Scientist: The target is the crossover junction endodeoxyribonuclease RusA from Streptomyces.

Target sequence: MTVYTIALPAGLRLLNSNQRPHHHDRARLTKALRDAAMEAVSEHTALMQALAAAKPGPLFQRAHVLGILRPPSARRADPANWYPSFKAAVDGLVDAGLLADDDHTRLVGPDMRLGEKVKGGQLVLIVRGLAAGEDPLCSVEVAA

Starting minibinder: MSDLEQYDLMLHAFFHDQVSNRVRTRAQFRNLIRHMLKMLRKFAGRDPAERRLAEALFRRYRRELLAEFRRAMARRRAAQ

The predicted pose of the binder on its target:
Amino acid sequence: MTVYTIALPAGLRLLNSNQRPHHHDRARLTKALRDAAMEAVSEHTALMQALAAAKPGPLFQRAHVLGILRPPSARRADPANWYPSFKAAVDGLVDAGLLADDDHTRLVGPDMRLGEKVKGGQLVLIVRGLAAGEDPLCSVEVAA
Amino acid sequence: MSDLEQYDLMLHAFFHDQVSNRVRTRAQFRNLIRHMLKMLRKFAGRDPAERRLAEALFRRYRRELLAEFRRAMARRRAAQ
Repeated sequence: MTVYTIALPAGLRLLNSNQRPHHHDRARLTKALRDAAMEAVSEHTALMQALAAAKPGPLFQRAHVLGILRPPSARRADPANWYPSFKAAVDGLVDAGLLADDDHTRLVGPDMRLGEKVKGGQLVLIVRGLAAGEDPLCSVEVAA
Repeated sequence: MSDLEQYDLMLHAFFHDQVSNRVRTRAQFRNLIRHMLKMLRKFAGRDPAERRLAEALFRRYRRELLAEFRRAMARRRAAQ
């Protein structure tokens, strides 16, 4: 089981569901986060080697993504409020080839957690491949 | 063998996939090419011979990727 940790740069402007920036600013931030995730992948040498070895297919047929927000302050936070930021970052992983197109790939997640404070705030994505039928959260038998 | 030579095919394949499958506008293409130059320079480091190699690779890859960008755009127009 191979796990990749992809850390976006600290201090990126993040999207939060409780804030309503102008729609042009929201689109710009979404694109910046998506691009930052793709760029973080390209800077990850082992991940780049794995992506190259997997061609022409995606790196994973199925994957689990755990999103960690390292907040800029110690204030209490609901990590779900940053879902738009995690969604944009996950889209960047798809762009980079970690998963097939949406028609052929199952993504579990992103699950979202708070991490320790980091100046400026930081998104971290932890990605792992899943076997067919694997449930990353628990081994639950669904009653027949 | 330098880090740049070891990773050059990997970097080109990565950016080729981005151009073929994800880049849709000229602005996106320019941003991607700028990032590719940044990565080539990062792997070249400070050695003048490696930096000359990175510039040569950049010119070749940019030319090849521009051709692929034009093909990808044509495919999308034909599918409309």

All structures and effects on binding here are computed predictions, untested by experiment.

What does D8A+F15I do to the binder?

Colleague: It is predicted to be strongly beneficial, and this candidate becomes the incumbent. Both positions lie in helix 1, and neither has a steady target contact before or after, so direct contacts don't explain the gain. Nearby, the backbone of binder Ala13 gains a hydrogen bond to target Lys55, while binder Asp17 loses its salt bridge to that lysine.

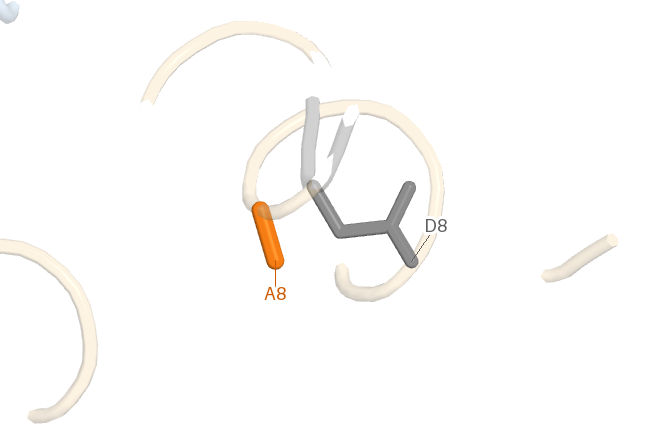
D8A, with the old binder laid onto the new pose and no target residue near enough to draw; close-ups show old side chains in gray, new ones in orange and target residues in blue. Only one of the repeated predictions is pictured each time, with dashes for its possible hydrogen bonds; only those that persist from model to model count as bonds in the text.

Scientist: How about H35Y+M39P, in helix 2?

Colleague: That pair is expected to reduce affinity sharply. Binder His35 rests against target Met38 and Glu39 and hydrogen-bonds to Ser42; tyrosine lies against Asp35 and Glu39 without that bond. Binder Met39 touches target Glu39, Ser42 and Glu43, whereas proline reaches only Glu43 and may also distort the helix.

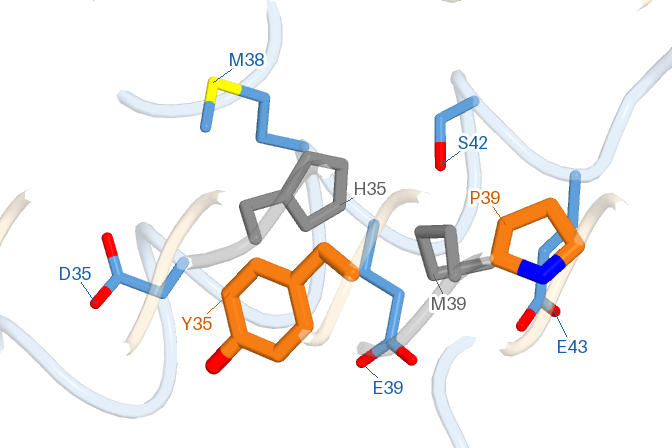
H35Y+M39P with target Asp35, Met38, Glu39, Ser42 and Glu43.

Scientist: And Y7F+L11V, in helix 1?

Colleague: It is predicted to be highly deleterious. In the incumbent, Tyr7 hydrogen-bonds to the backbone of target Ser42 and leans on Met48, while binder Leu11 grazes both. The candidate cannot be placed reliably on the target. Losing the tyrosine hydroxyl is a plausible cause, though valine's poor helix propensity could contribute.

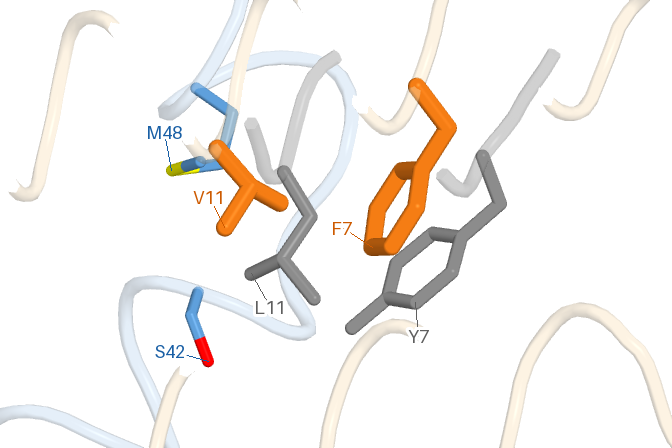
Y7F+L11V with target Ser42 and Met48.

Scientist: What happens with D17S+H35F?

Colleague: Affinity is expected to fall steeply. Serine at binder position 17 still touches target Lys55. Phenylalanine at 35 sits against target Met38, Glu39 and Ser42 but cannot form histidine's hydrogen bond, which suggests that a ring alone is insufficient there.

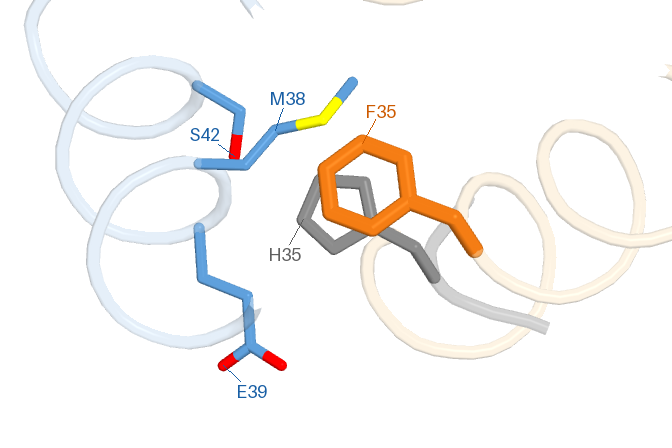
H35F with target Met38, Glu39 and Ser42.

Scientist: What about M10N+M39H?

Colleague: The prediction is strongly deleterious. Binder Met10 lies along target Thr45, Met48 and Gln49, and binder Met39 covers Glu39, Ser42 and Glu43. With both replaced, no dependable binding arrangement emerges. Flexible, nonpolar side chains may suit these surfaces better than polar ones, but the two effects cannot be separated.

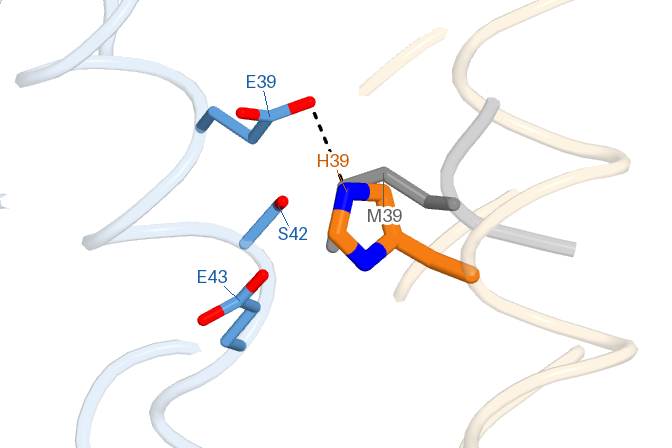
M39H with target Glu39, Ser42 and Glu43.

Scientist: How does H35Q+K42N fare?

Colleague: It is expected to reduce affinity. Binder Gln35 hydrogen-bonds to target Glu39 and the Asp35 backbone, replacing histidine's bond to Ser42. Binder Lys42 forms a salt bridge with target Glu43, which the shorter, uncharged asparagine hardly reaches. The new bonds apparently fail to offset these losses.

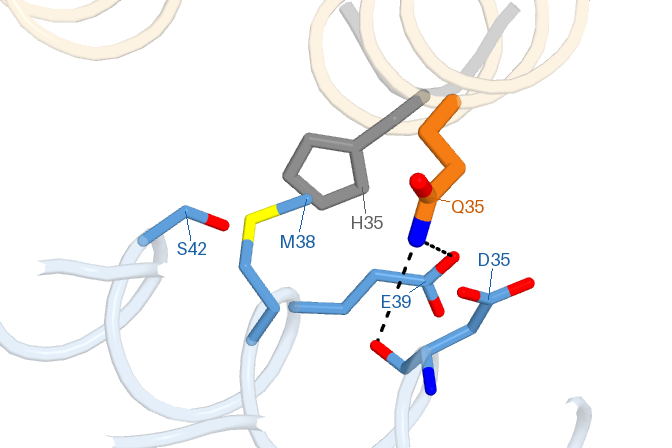
H35Q with target Asp35, Met38, Glu39 and Ser42.

Scientist: And F14L+H35R?

Colleague: A large loss of affinity is predicted. Binder Phe14, in helix 1, contacts target Met38, Val41, Met48, Leu51 and Ala96; leucine retains Met48 and Leu51. Binder Arg35 forms a salt bridge with target Asp35 but gives up histidine's contacts, including the Ser42 bond. This pair alone cannot show which mutation is responsible.

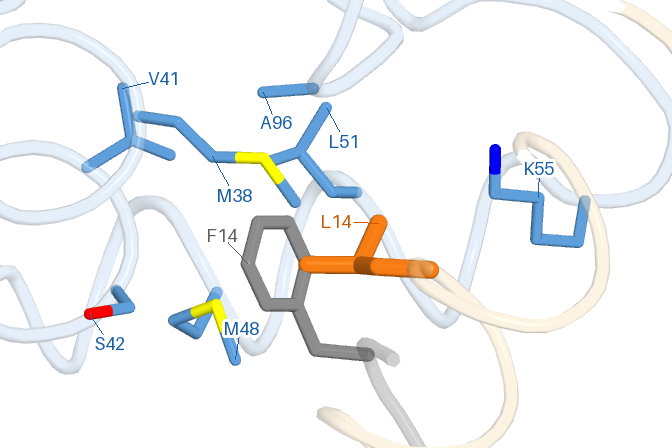
F14L with target residues including Met38, Val41, Met48, Leu51 and Ala96.

Scientist: What does H35S do by itself?

Colleague: It is predicted to be severely deleterious, and the binder's placement becomes uncertain. This isolates binder His35 as important. Serine can form hydrogen bonds, but is probably too short to reach target Ser42 while also covering Met38 and Glu39.

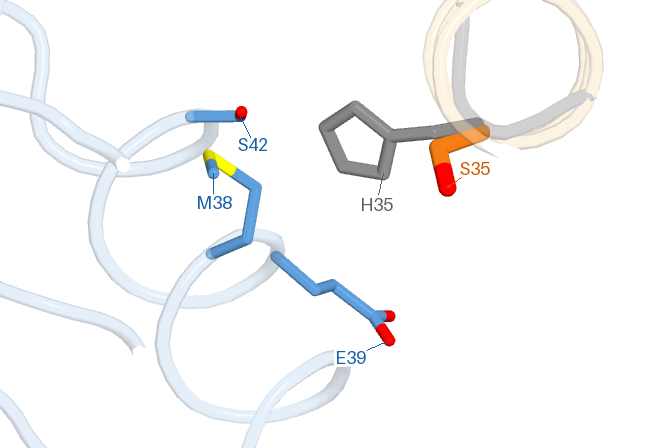
H35S laid onto the earlier design's pose, with target Met38, Glu39 and Ser42.

Scientist: How about L32Y+R76Y?

Colleague: This candidate is expected to enhance affinity and becomes the incumbent. Binder Leu32, in helix 2, has no lasting target contact, whereas tyrosine reaches target Met38 and Asp95 and hydrogen-bonds to the Asp95 backbone. Binder Asp17 also gains contact with target Pro56 and a bond to the Gly57 backbone. Position 76, in helix 3, makes no steady contact either way, so Tyr32 is the likelier contributor, though no candidate isolates it.

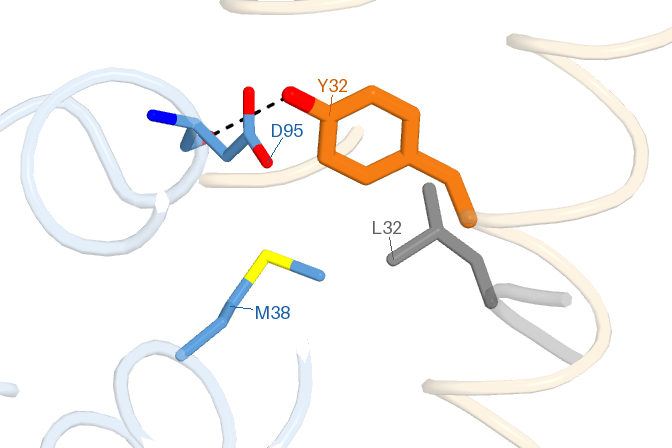
L32Y with target Met38 and Asp95.

Scientist: What comes of Y7Q+M39Q?

Colleague: It is predicted to be markedly deleterious. Binder Gln7 only brushes target Thr45, lacking tyrosine's bond to the Ser42 backbone. Binder position 39 moves from target Glu39 and Ser42 to Glu43. The whole binder shifts, suggesting that one or both original residues help hold it in register.

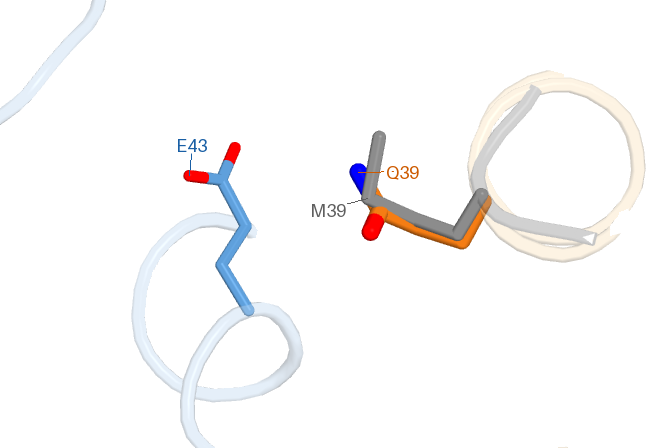
M39Q with target Glu43, the old binder laid onto the new pose.

Scientist: And M10F?

Colleague: Expected affinity drops greatly. Phenylalanine touches target Met48 and Gln49 just as methionine does, so the local contacts don't explain it. Elsewhere, binder Asp17 loses target Pro56 and Gly57, and binder Asn31 loses its hydrogen bond to target Lys31. Perhaps the rigid ring disturbs how the helices sit.

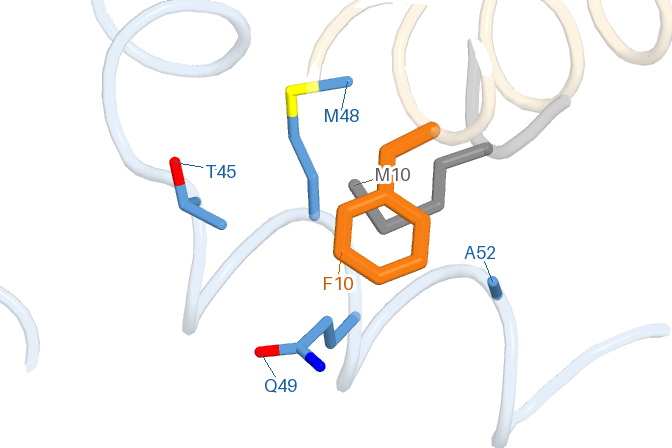
M10F with target Thr45, Met48, Gln49 and Ala52.

Scientist: What about A13K+K38A?

Colleague: That combination is predicted to be very deleterious, with no trustworthy model of the complex. Binder Ala13 sits against target Lys55, so lysine there could bring like charges together. In helix 2, removing binder Lys38 eliminates its salt bridge to target Glu39. Either change could account for the result.

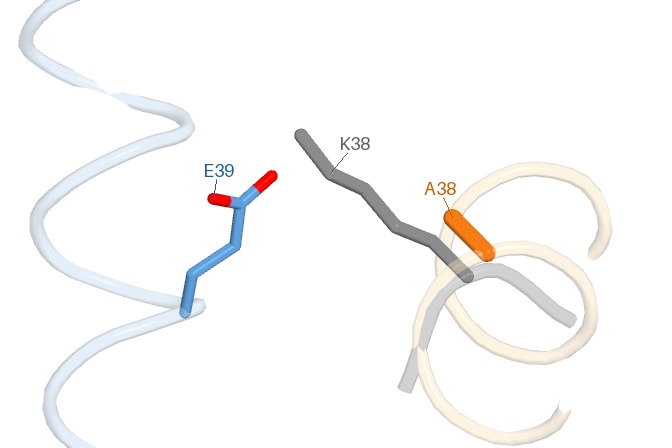
K38A with target Glu39.

Scientist: How does Y7Q+L11A compare with the incumbent?

Colleague: It is expected to reduce affinity greatly, and where the candidate would sit is unresolved. Binder Tyr7 bonds to the target's Ser42 backbone, and binder Leu11 now rests on target Met48. The shorter replacements probably fall short of those partners.

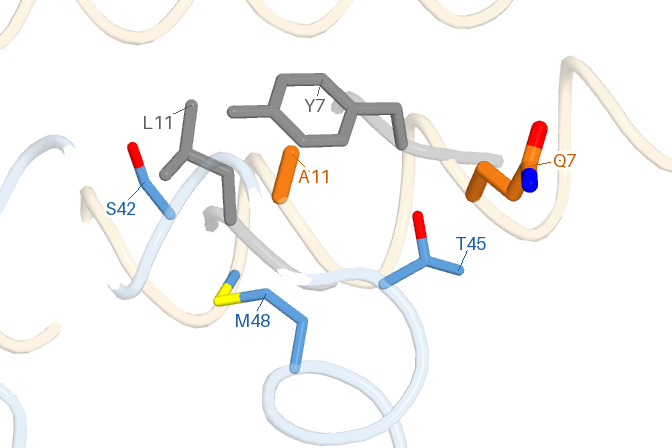
Y7Q+L11A with target Ser42, Thr45 and Met48.

Scientist: And N31R+H35I, both in helix 2?

Colleague: The predicted effect is deleterious. Binder Asn31 hydrogen-bonds to target Lys31; arginine instead forms salt bridges with target Asp35 and Asp95, but approaches the positive Lys31 and Arg34. Binder Ile35 touches only target Asp35. Repulsion, the loss of histidine's contacts, or both may outweigh the new bridges.

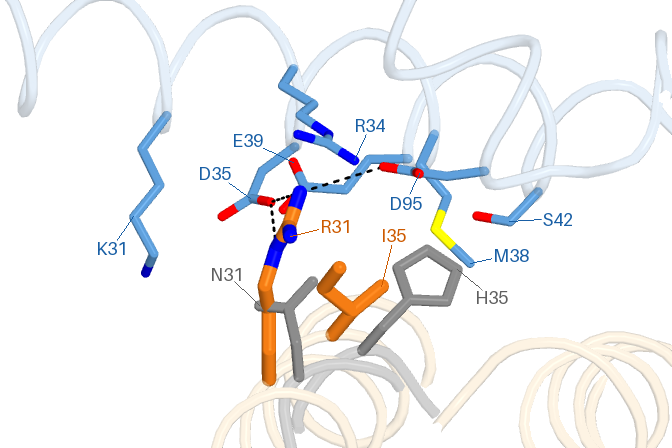
N31R+H35I with target Lys31, Arg34, Asp35, Met38, Glu39, Ser42 and Asp95.

Scientist: What does F14I do?

Colleague: It is predicted to be beneficial and is carried into the incumbent. Phenylalanine here contacts target Met38, Met48 and Ala96, while isoleucine settles against Met48 and Leu51. Binder Tyr7 regains target Met48, and binder Asp17 regains its salt bridge to Lys55, so the smaller side chain may let helix 1 seat better. Leucine has the same partners as isoleucine, which hints that H35R drives the loss in F14L+H35R.

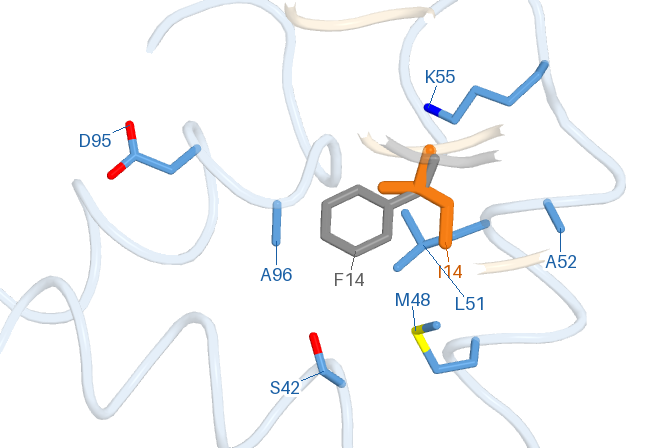
F14I with target residues including Met48, Leu51, Ala52 and Ala96.

Scientist: And I14V?

Colleague: That is predicted to be neutral, so isoleucine stays. Valine keeps target Leu51 and trades Met48 for Ala52, and binder Tyr7 also loses Met48. This hydrophobic patch seems to accept either branched side chain.

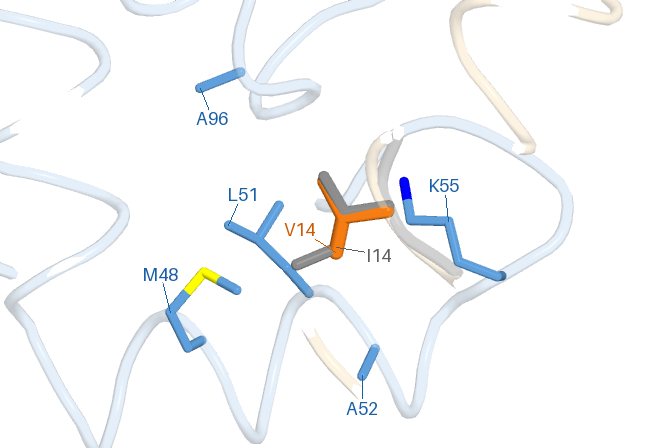
I14V with target Met48, Leu51, Ala52, Lys55 and Ala96.

Scientist: How about M10I?

Colleague: Affinity is expected to stay about the same, and the incumbent keeps Met10. Methionine spans target Met48, Gln49 and Ala52, while isoleucine touches only Met48. Given the phenylalanine result, an aliphatic side chain beside Met48 may matter more than broad coverage.

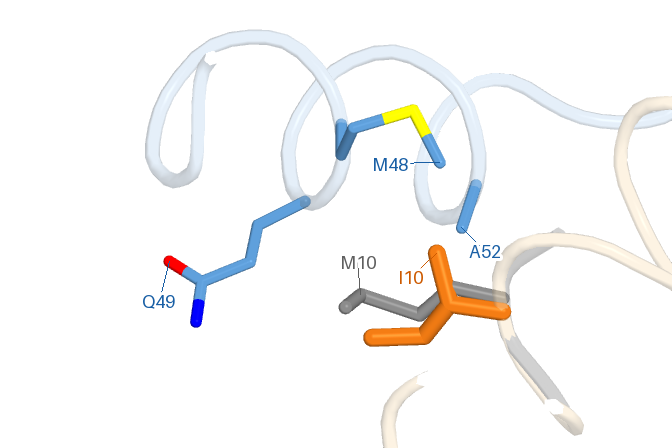
M10I with target Met48, Gln49 and Ala52.

Scientist: What happens with D17A?

Colleague: The prediction is neutral, so binder Asp17 remains. Alanine keeps contact with target Pro56 but loses the Lys55 salt bridge and the Gly57 backbone bond. Other contacts may compensate: binder Ala13 meets target Lys55, and binder Asn21 hydrogen-bonds to the Pro56 backbone.

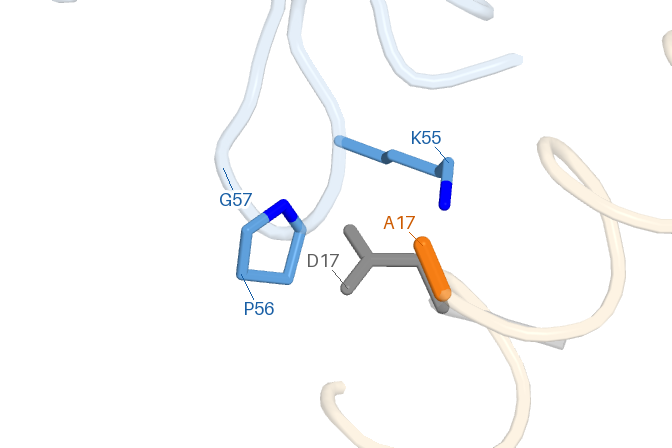
D17A with target Lys55, Pro56 and Gly57.

Scientist: Which candidate is best overall?

Colleague: The one carrying D8A+F14I+F15I+L32Y+R76Y. It is expected to enhance affinity greatly over the start, and its interface is modelled with confidence.

Final sequence: MSDLEQYALMLHAIIHDQVSNRVRTRAQFRNYIRHMLKMLRKFAGRDPAERRLAEALFRRYRRELLAEFRRAMARYRAAQ

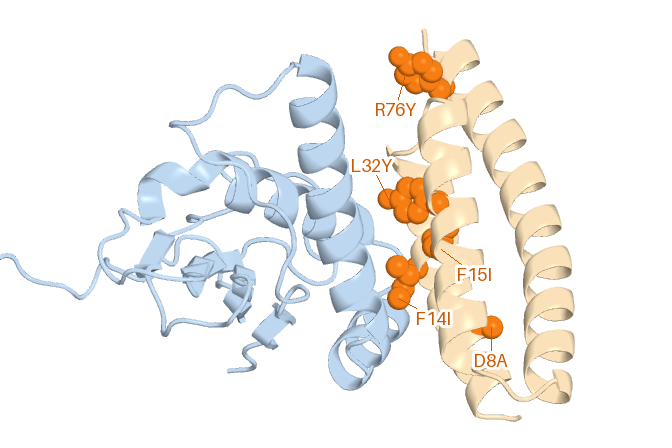
The whole final complex, with the target in pale blue, the binder in pale orange and side chains that differ from the start as orange spheres.

Scientist: So what does this target want from a binder?

Colleague: On binder helix 1, the predictions favor aliphatic side chains against the target's Met48, Leu51 and Ala52 patch: methionine or isoleucine at 10, leucine at 11, and isoleucine or valine at 14. Binder Tyr7 adds a hydrogen bond to the target's Ser42 backbone, although the evidence for positions 7 and 11 comes from paired mutations. Position 17 accepts aspartate or alanine. Binder Gln18 and Arg22 bond to the target backbone at Val94, Asp95 and Ala100, but no candidate varies them.

On helix 2, the clearest preference is for His35, which combines packing with a hydrogen bond to target Ser42. Paired mutations also support binder Tyr32 reaching target Met38 and Asp95, uncharged Asn31 beside target Lys31, and Met39 against target Glu39 and Ser42. They likewise favor binder Lys38 and Lys42 opposite the target's acidic Glu39 and Glu43.

The predictions argue against replacing binder His35 or putting phenylalanine at 10. More tentatively, they disfavor removing the Tyr7 hydroxyl, placing proline within helix 2, and bringing positive charge near target Lys31 or Lys55.